# Mutating a nanobody against a Bacteroidota 2OG-Fe(II) oxygenase

The target is a 2OG-Fe(II) oxygenase from Bacteroidota, or possibly one domain of it.

Target sequence: MIKGVRNNERVLYKDQAYATFIWERLKNFAPEGKDSRNASGVNELFRFYKYSTGQRFKMHKDGSFERNRFEASQYTFMIYLNEAYTGGETIFASGEVIRPETGTALVFHHPLRHEGSMLTAGVKYVLRTDIMYK

The binder is a nanobody, starting from this sequence: QVQLVESGGGLVQAGGSLRLSCAASGYTDDILIMGWFRQAPGKEREGVAAMFGDGRLTLYADSVKGRFTISRDKGKNTVYLQMDSLKPEDTATYYCAALSMIDGREVKPQWGQGTQVTVSS

Modelled complex:
């Protein structure tokens, strides 16, 4: 793990029921795999992020989750869990800026460089998981 | 400590409706997800509906989609499950669950005691 990239809180939590709920909503919109694989589900190992004032997640790429030699993730799936804060945009290296809105999801290819901008007031919660391919 | 109290269960005829309530009290941390789960005799507990954040994203199991609606009171930690067009296979103990991030270090479900729903033919 790269030290100094983020100073927010991250908690891992496994839940197949919520992964299934997300997959059932997402499956008709999941991107085609980069290697001719098909989207096969949502990773049940969730990353919950909490940003407090002064915290950020610097420009980075997301890693892939490898379940086994036949199945691994290729796309990040994020849900903003709240929006009553200042700062906390998702900013892509392209310059595209996404202002969080509660319940809005982002889907992007893992290597796409992005950051979570510094929170200047309030608390930000995000759920991140992955779209799995096999 | 967070305490979840379900209410609204009962006996109903097939095709009927019930509305379950889940009130959260004693809660001091932010709830990230509120959900309803159910467990029928001899079966594993399964997810029924979930509400993310303040309720702008709601998700349902395929078996209840179009028949059940999860909702909440604005500004309160009370959620509801409106169950319409009930079928005998909906018979189960229904549990409310709240998924909270505790002290920025743990994400943990809190469970209610359950409320029985029985749907007769």
């Amino acid at each position: 793990m790269i030290k100094g990239v983020r100073n927010n809180e991250r908690v891992l939590y496994k839940d197949q029921a919520y992964a299934t709920f997300i997959w059932e909503r997402l499956k008709n919109f999941a991107p085609e795999g980069k290697d001719s694989r098909n989207a096969s589900g949502v990773n049940e190992l969730f990353r919950f992020y909490k940003y407090s004032t002064g915290q950020r997640f610097k420009m980075h790429k997301d890693g892939s989750f490898e379940r086994n030699r036949f199945e691994a993730s290729q796309y990040t799936f994020m849900i903003y869990l709240n929006e009553a804060y200042t700062g906390g945009e998702t900013i892509f290296a392209s310059g595209e800026v996404i202002r969080p809105e509660t319940g809005t999801a982002l889907v992007f290819h893992h290597p796409l460089r992005h950051e979570g901008s510094m929170l200047t007031a309030g608390v930000k919660y995000v759920l991140r998981t992955d779209i799995m391919y096999k | 400590q967070v305490q979840l109290v379900e209410s609204g269960g009962g006996l109903v005829q097939a095709g009927g409706s019930l509305r379950l309530s889940c009130a959260a009290s004693g809660y001091t941390d932010d709830i990230l997800i509120m959900g309803w789960f159910r467990q029928a005799p001899g079966k594993e507990r399964e997810g029924v509906a979930a509400m993310f954040g303040d309720g702008r994203l709601t998700l349902y199991a395929d078996s209840v989609k179009g028949r059940f609606t999860i909702s909440r009171d604005k500004g309160k930690n009370t959620v509801y499950l409106q169950m319409d067009s009930l079928k005998p296979e909906d018979t189960a103990t229904y549990y409310c669950a709240a998924l909270s991030m505790i002290d920025g270090r743990e994400v943990k479900p809190q469970w209610g005691q359950g409320t029985q729903v029985t749907v007769s033919s």

The site on the target combines a helical face (Tyr18, Phe21, Ile22, Arg25), strands (Val11, Tyr13, Phe48, Lys50, Ile79, Tyr125) and loops (Leu81, Asn82, Thr102). Numbering runs sequentially along each chain and follows no antibody scheme.

Nothing here has been assayed: all structures and effects on binding are computed. Each design is compared with the reference, the best design so far, which is initially the starting nanobody.

## Leu99→Phe

Could Leu99→Phe boost the binder's affinity for the target?

Result: No, predicted binding falls sharply. In CDR3, Leu99 nestles against target Tyr13, Tyr18 and Phe48. With phenylalanine the binder has no reliable placement, which suggests that this aromatic cluster cannot accommodate another rigid ring here.

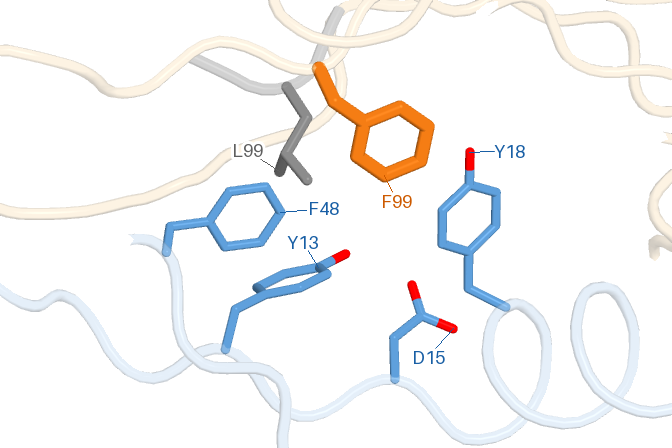
Leu99→Phe, with the old side chain gray, the new one orange, and target Tyr13, Asp15, Tyr18 and Phe48 blue. In every panel, a dashed line is a polar contact in that particular model; some don't hold up in repeat predictions, and the text doesn't count them.

## Leu99→Lys

If Leu99→Lys goes into the binder, is the complex more or less stable?

Result: It is predicted to be far less stable, and no clear binding mode emerges. Lysine brings a charge to where leucine meets the target's rings, and stripping water from that charge is probably costly.

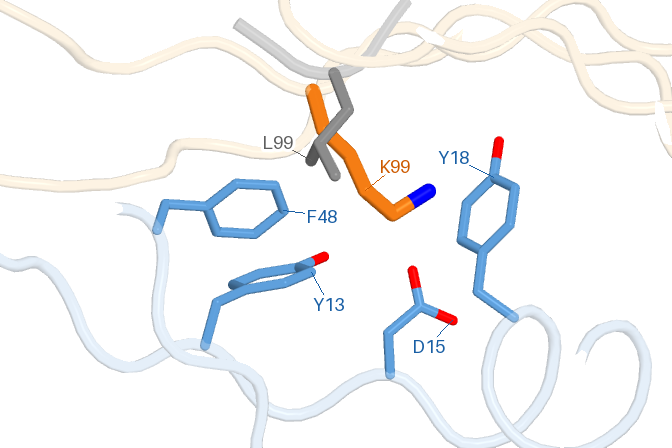
Leu99→Lys beside target Tyr13, Asp15, Tyr18 and Phe48.

## Phe52→Gly, Leu99→Phe and Glu106→Asp

What happens to binding with Phe52→Gly, Leu99→Phe and Glu106→Asp?

Result: Modelled binding gets much weaker, and the docking is uncertain. Glycine removes the CDR2 ring that lies against target Ile22, Ile79, Leu81 and Leu127, while binder Glu106 only grazes the target to begin with. Leu99→Phe is damaging alone, so the cost of the others is unknown.

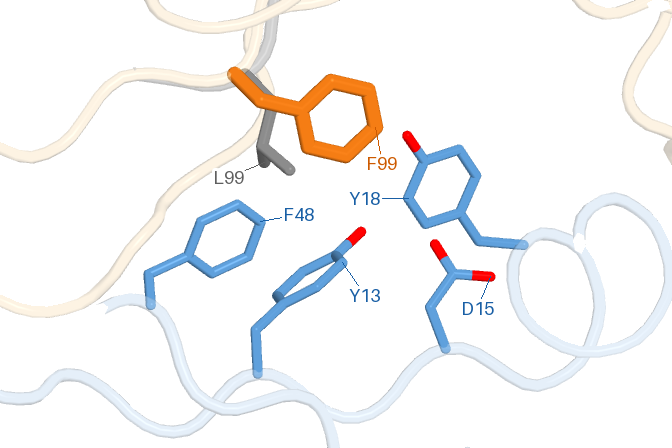
Leu99→Phe among target Tyr13, Asp15, Tyr18 and Phe48.

## Asp30→Trp, Leu59→Asp and Glu106→Ile

Could Asp30→Trp, Leu59→Asp and Glu106→Ile strengthen binding?

Result: No, they are expected to reduce it greatly, leaving no convincing complex. Tryptophan replaces a hydrogen-bond partner of target Tyr125, and aspartate puts a charge where Leu59 meets target Phe21, Ile22 and Arg25. Either could hurt, but neither is separated from the peripheral mutation at 106.

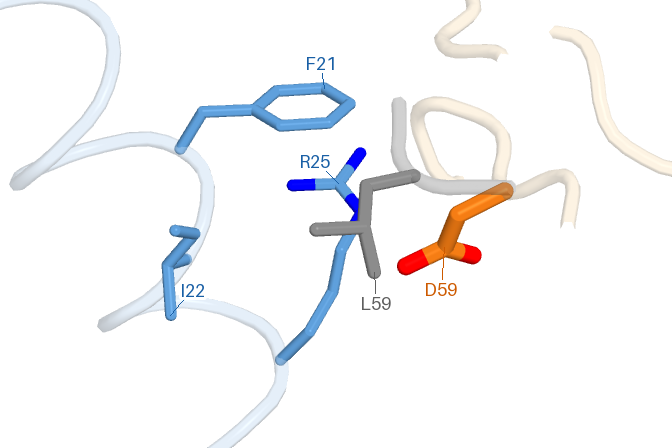
Leu59→Asp beside target Phe21, Ile22 and Arg25.

## Phe52→Leu, Leu99→Ile and Met101→Phe

Do Phe52→Leu, Leu99→Ile and Met101→Phe make the complex more or less stable?

Result: Much less stable, by prediction, with no settled orientation. All three original residues pack into the interface, Met101 against target Val11, Phe48, Lys50 and Tyr125. The replacements are still hydrophobic, so shape appears to matter at one or more of these positions.

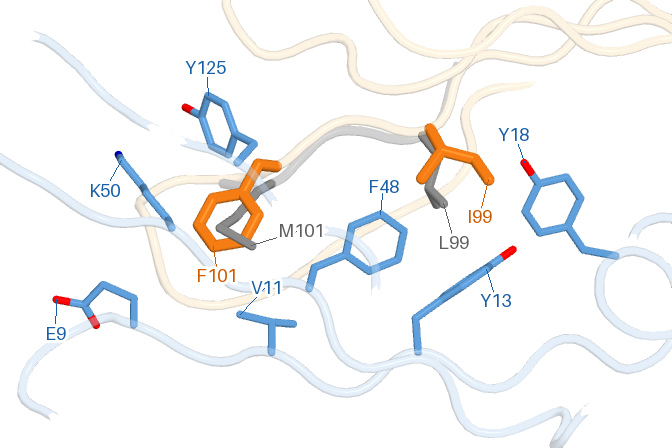
Met101→Phe and Leu99→Ile with target Val11, Tyr13, Tyr18, Phe48, Lys50 and Tyr125.

## Pro109→Phe

What happens to binding if we go with Pro109→Phe?

Result: Computed binding gets far weaker. The new CDR3 ring keeps proline's contact with target Tyr13 and adds Tyr18, but binder Asp30 loses its hydrogen bond to target Tyr125. Trading proline's backbone restraint for bulk may shift the binder, so an added contact need not be a gain.

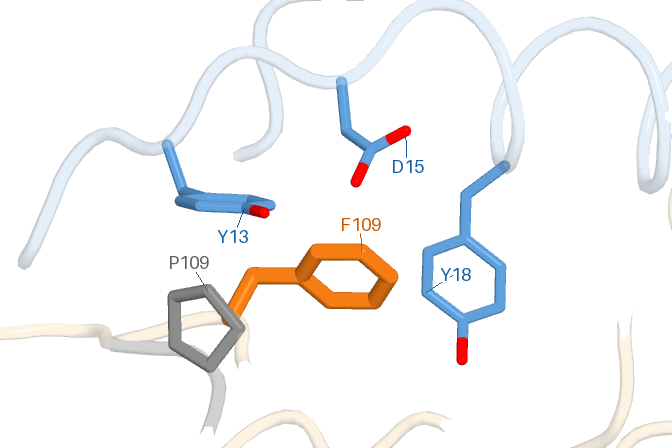
Pro109→Phe near target Tyr13, Asp15 and Tyr18.

## Gly35→Tyr

Could Gly35→Tyr raise affinity?

Result: No, predicted affinity drops steeply. Gly35, in CDR1, just brushes target Tyr18, and tyrosine only skims Tyr13, Asp15 and Tyr18. Binder Phe52 gains contact with target Tyr18, but framework Phe37 loses target Ala17 and Tyr18. The added bulk probably pushes that part of the framework off the helix.

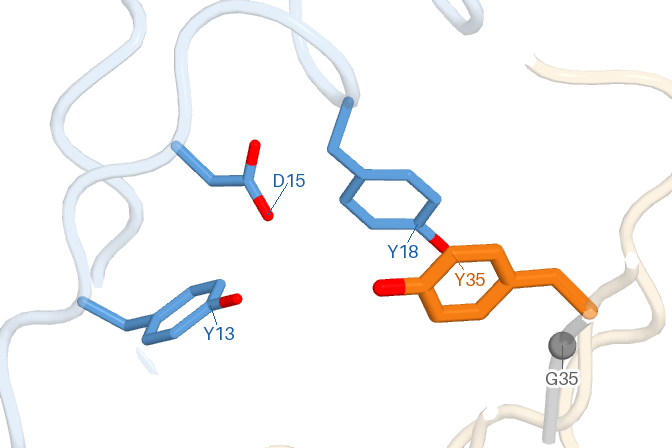
Gly35→Tyr near target Tyr13, Asp15 and Tyr18.

## Leu59→Thr

If Leu59→Thr goes in, is the complex more or less stable?

Result: It is predicted to be more stable. This CDR2 position keeps target Phe21 and Arg25 and gives up Ile22, while binder Leu57 gains contact with target Arg25. A smaller, polar but uncharged residue may let CDR2 settle better against the helix. This design becomes the reference, carrying Thr59 forward.

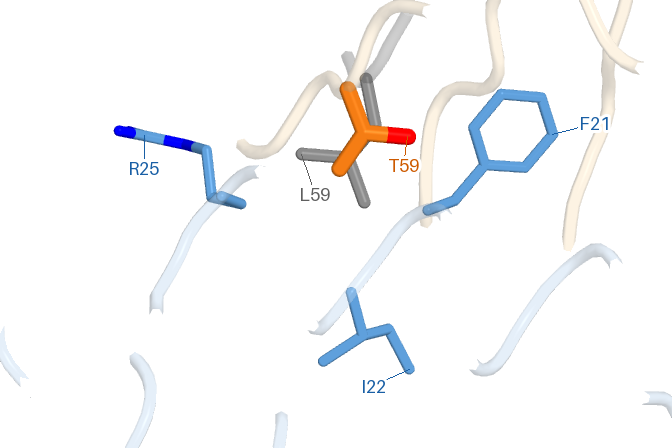
Leu59→Thr against target Phe21, Ile22 and Arg25.

## Asp30→Glu, Ala50→Gly and Gly53→Glu

How does binding respond to Asp30→Glu, Ala50→Gly and Gly53→Glu?

Result: It is expected to weaken greatly. The longer Glu30 loses the hydrogen bond to target Tyr125, Gly50 lacks the methyl that rests on target Tyr18 and Phe21, and Glu53 finds no lasting partner. Binder Thr59 gains a hydrogen bond to the backbone of target Phe21, apparently too little to compensate.

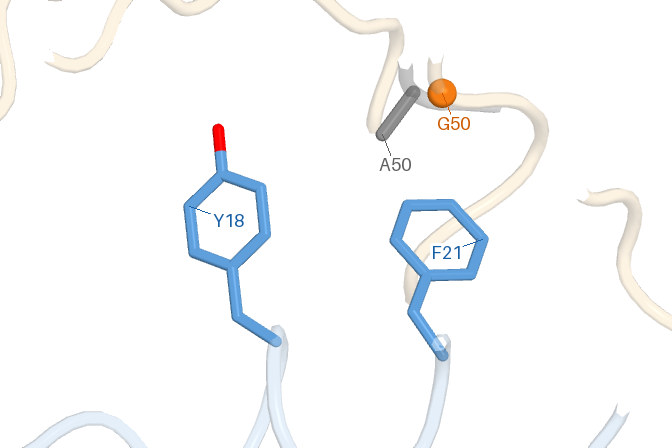
Ala50→Gly beside target Tyr18 and Phe21.

## Arg56→Lys, Gly104→Tyr and Arg105→Gly

Could Arg56→Lys, Gly104→Tyr and Arg105→Gly tighten binding?

Result: No, modelled binding declines. Lys56 keeps arginine's contact with target Thr102, and position 105 still grazes target Val11. Tyr104 loses only glycine's faint contacts with target Glu9, Val11 and Lys50. These small differences do not explain the decline.

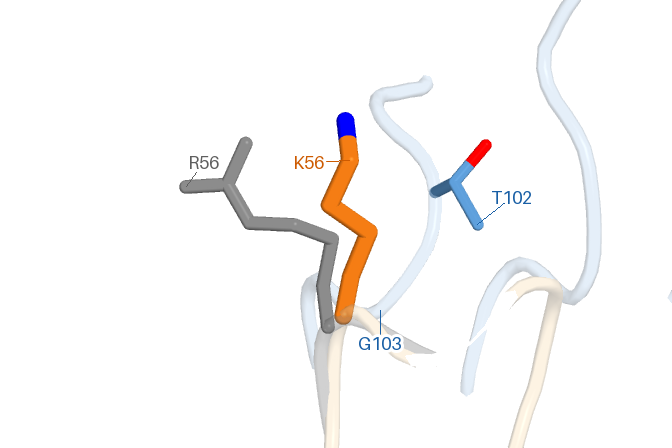
Arg56→Lys near target Thr102 and Gly103.

## Gly53→Leu

Is the complex more or less stable with Gly53→Leu?

Result: Far less stable, as computed. Glycine scarcely reaches target Leu81, whereas leucine presses on Leu81 and Asn82. However, binder Ala50 loses target Tyr18. CDR2 may need glycine's small size or backbone freedom to seat properly.

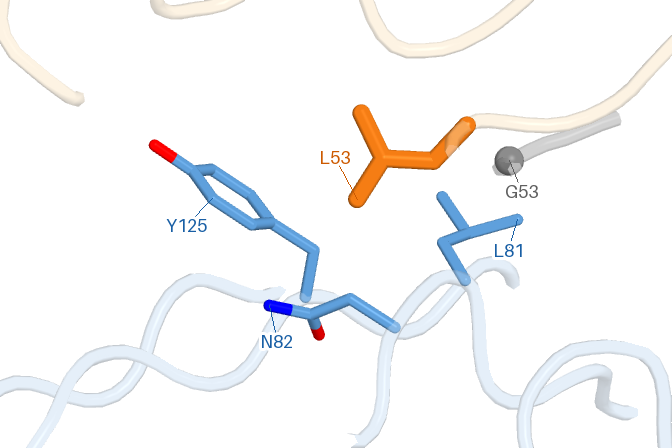
Gly53→Leu with target Leu81, Asn82 and Tyr125.

## Leu32→Phe, Ala50→Arg and Phe52→Leu

What happens to binding with Leu32→Phe, Ala50→Arg and Phe52→Leu?

Result: Predicted binding gets much weaker, without a dependable pose. In the reference, Leu32 fits against target Phe48, Leu81 and Tyr125, and Phe52 against target Ile22, Ile79 and Leu127. Both change shape, while a long, charged arginine replaces a methyl facing target Tyr18 and Phe21. Crowding is plausible, but no single mutation can be blamed.

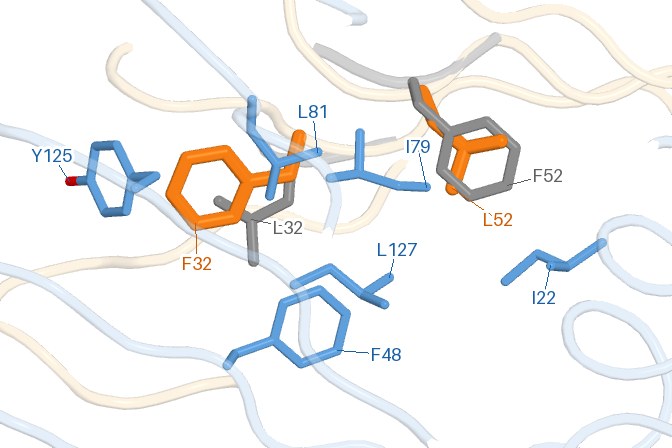
Phe52→Leu and Leu32→Phe, laid onto the earlier design's pose, with target Ile22, Phe48, Ile79, Leu81, Tyr125 and Leu127.

## Thr59→Ile

Could Thr59→Ile boost affinity?

Result: No, it is predicted to reduce it. Isoleucine regains target Ile22, but binder Leu57 loses target Arg25 and binder Ala50 loses target Tyr18. As with leucine, a larger hydrophobic side chain here seems to reach farther at its neighbours' expense.

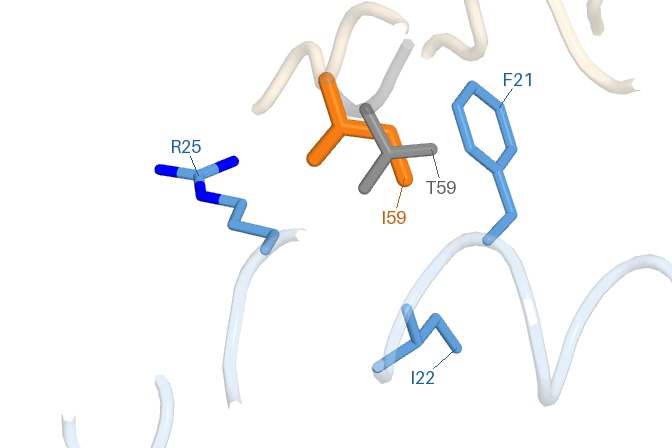
Thr59→Ile against target Phe21, Ile22 and Arg25.

## Asp30→Tyr, Leu32→Gly and Ala50→Arg

If Asp30→Tyr, Leu32→Gly and Ala50→Arg go in, does stability rise or fall?

Result: Computed stability falls a long way, and the binder cannot be placed with confidence. CDR1 gives up both the carboxylate that bonds to target Tyr125 and the leucine beside it. Arg50 again looks ill suited to the target's helix, though it is again accompanied by other mutations.

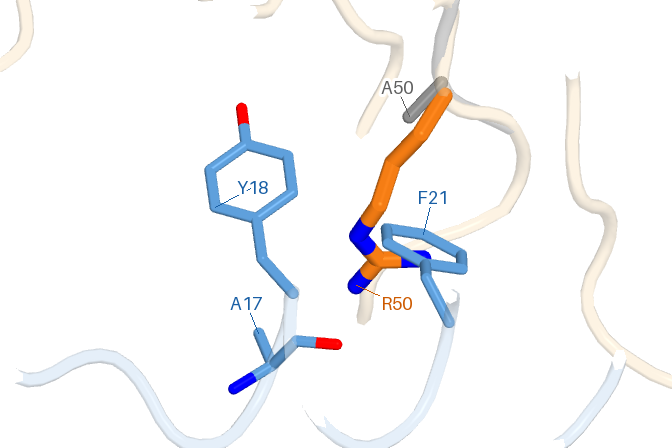
Ala50→Arg, laid onto the earlier design's pose, with target Ala17, Tyr18 and Phe21.

## Met101→Phe

What happens to binding if we choose Met101→Phe?

Result: Modelled binding gets far weaker. Phenylalanine touches target Val11, Phe48, Lys50 and Tyr125 just as methionine does, and binder Thr59 even gains a hydrogen bond to the backbone of target Phe21. The contacts leave this loss unexplained.

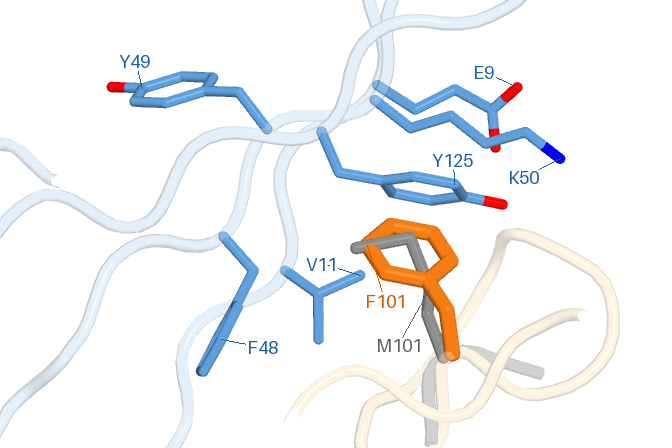
Met101→Phe with target Glu9, Val11, Phe48, Tyr49, Lys50 and Tyr125.

## Leu57→Ser, Met101→Gln and Arg105→Glu

Could Leu57→Ser, Met101→Gln and Arg105→Glu strengthen binding?

Result: No, a large loss is predicted, with no well-defined complex. Leu57 lies against target Arg25, Ile79 and Gly103, and Met101 covers the target's strands, whereas Arg105 is marginal. Making the first two polar probably sacrifices hydrophobic packing, although the effects are not separated.

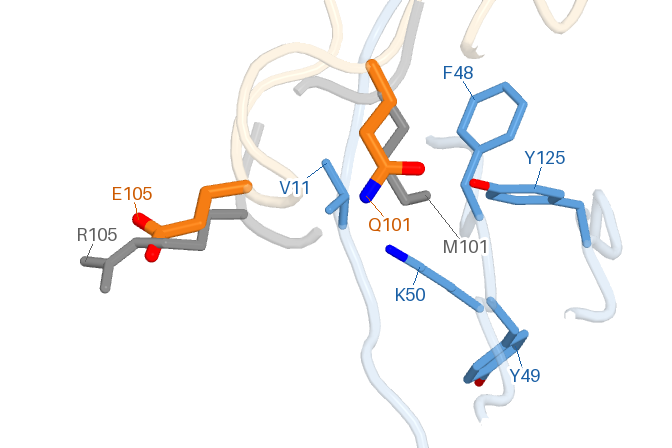
Met101→Gln and Arg105→Glu with target Val11, Phe48, Tyr49, Lys50 and Tyr125.

## Asp54→Glu

Does Asp54→Glu make the complex more or less stable?

Result: More stable, by prediction. Both CDR2 side chains touch target Thr102, so the contacts show no clear cause. The extra methylene may let the same charge sit more comfortably by the target's loops. The new reference carries Glu54 and Thr59.

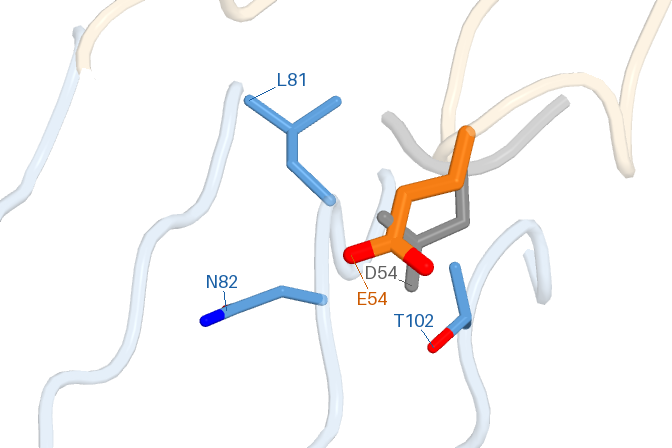
Asp54→Glu near target Leu81, Asn82 and Thr102.

## Arg56→Gly, Thr59→Ser and Met101→Trp

What happens to binding with Arg56→Gly, Thr59→Ser and Met101→Trp?

Result: Predicted binding improves, and all three mutations are kept. Trp101 retains methionine's partners and extends to target Glu9, Arg10 and Tyr49, its broad indole plausibly suiting the strand surface. Ser59 stays against target Phe21 and Arg25 and hydrogen-bonds to the Phe21 backbone. Gly56 largely withdraws from target Thr102.

Elsewhere, binder Asp30 now also packs against target Tyr125, and binder Phe52 trades target Ile79 for Tyr18 and Phe21. Binder Ile33 and Glu54 lose target Phe48 and Thr102, respectively. The gain belongs to the combination, since none of its mutations is tested alone.

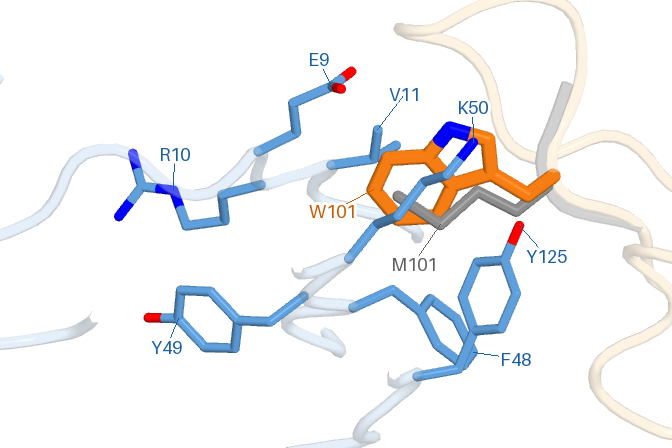
Met101→Trp with target Glu9, Arg10, Val11, Phe48, Tyr49, Lys50 and Tyr125.

## The resulting nanobody

The best design overall carries Asp54→Glu, Arg56→Gly, Leu59→Ser and Met101→Trp. It is predicted to bind far better than the starting nanobody, with a confidently modelled interface.

Final sequence: QVQLVESGGGLVQAGGSLRLSCAASGYTDDILIMGWFRQAPGKEREGVAAMFGEGGLTSYADSVKGRFTISRDKGKNTVYLQMDSLKPEDTATYYCAALSWIDGREVKPQWGQGTQVTVSS

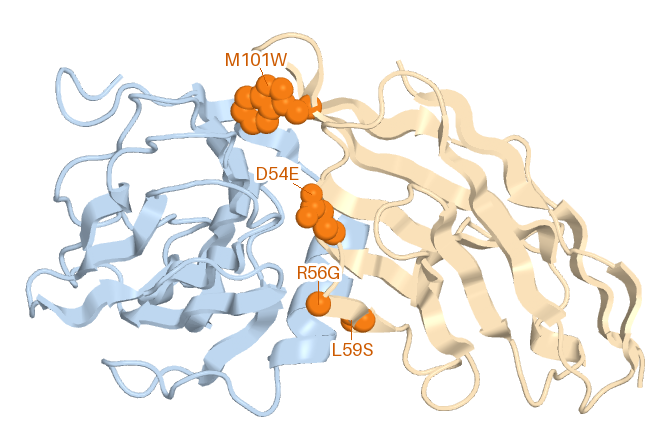
The whole final complex, with the target pale blue, the binder pale orange and side chains that differ from the start as orange spheres.

## What this target wants from a binder

The predictions favor a closely fitted hydrophobic core. Binder Leu99, Val107 and Pro109 cover the patch around target Tyr13, and Leu32 meets target Phe48, Leu81 and Tyr125. Binder Ile33, Phe37, Ala50 and Phe52 surround target Tyr18 on the helix. At binder position 101, methionine serves, and tryptophan is favored in combination with Gly56 and Ser59.

Around that core, they favor a small hydroxyl-bearing residue at binder position 59, glutamate at 54, and keeping Asp30 bonded to target Tyr125. The final model also has backbone hydrogen bonds from binder Glu54 and Thr58 to target Leu81 and Arg25, respectively. Salt bridges join binder Asp62 to target Lys27 and binder Lys65 to target Glu24, although Asp62 remains near the like charge of Glu24.

In the binder, the predictions disfavor phenylalanine or lysine at 99, phenylalanine at 101 or 109, bulky replacements for Gly35 or Gly53, and larger hydrophobic residues at 59. Replacing Leu32, Ala50 or Phe52 also looks risky, though that evidence comes only from combined mutations. Judge any new contact by what the rest of the interface gives up for it.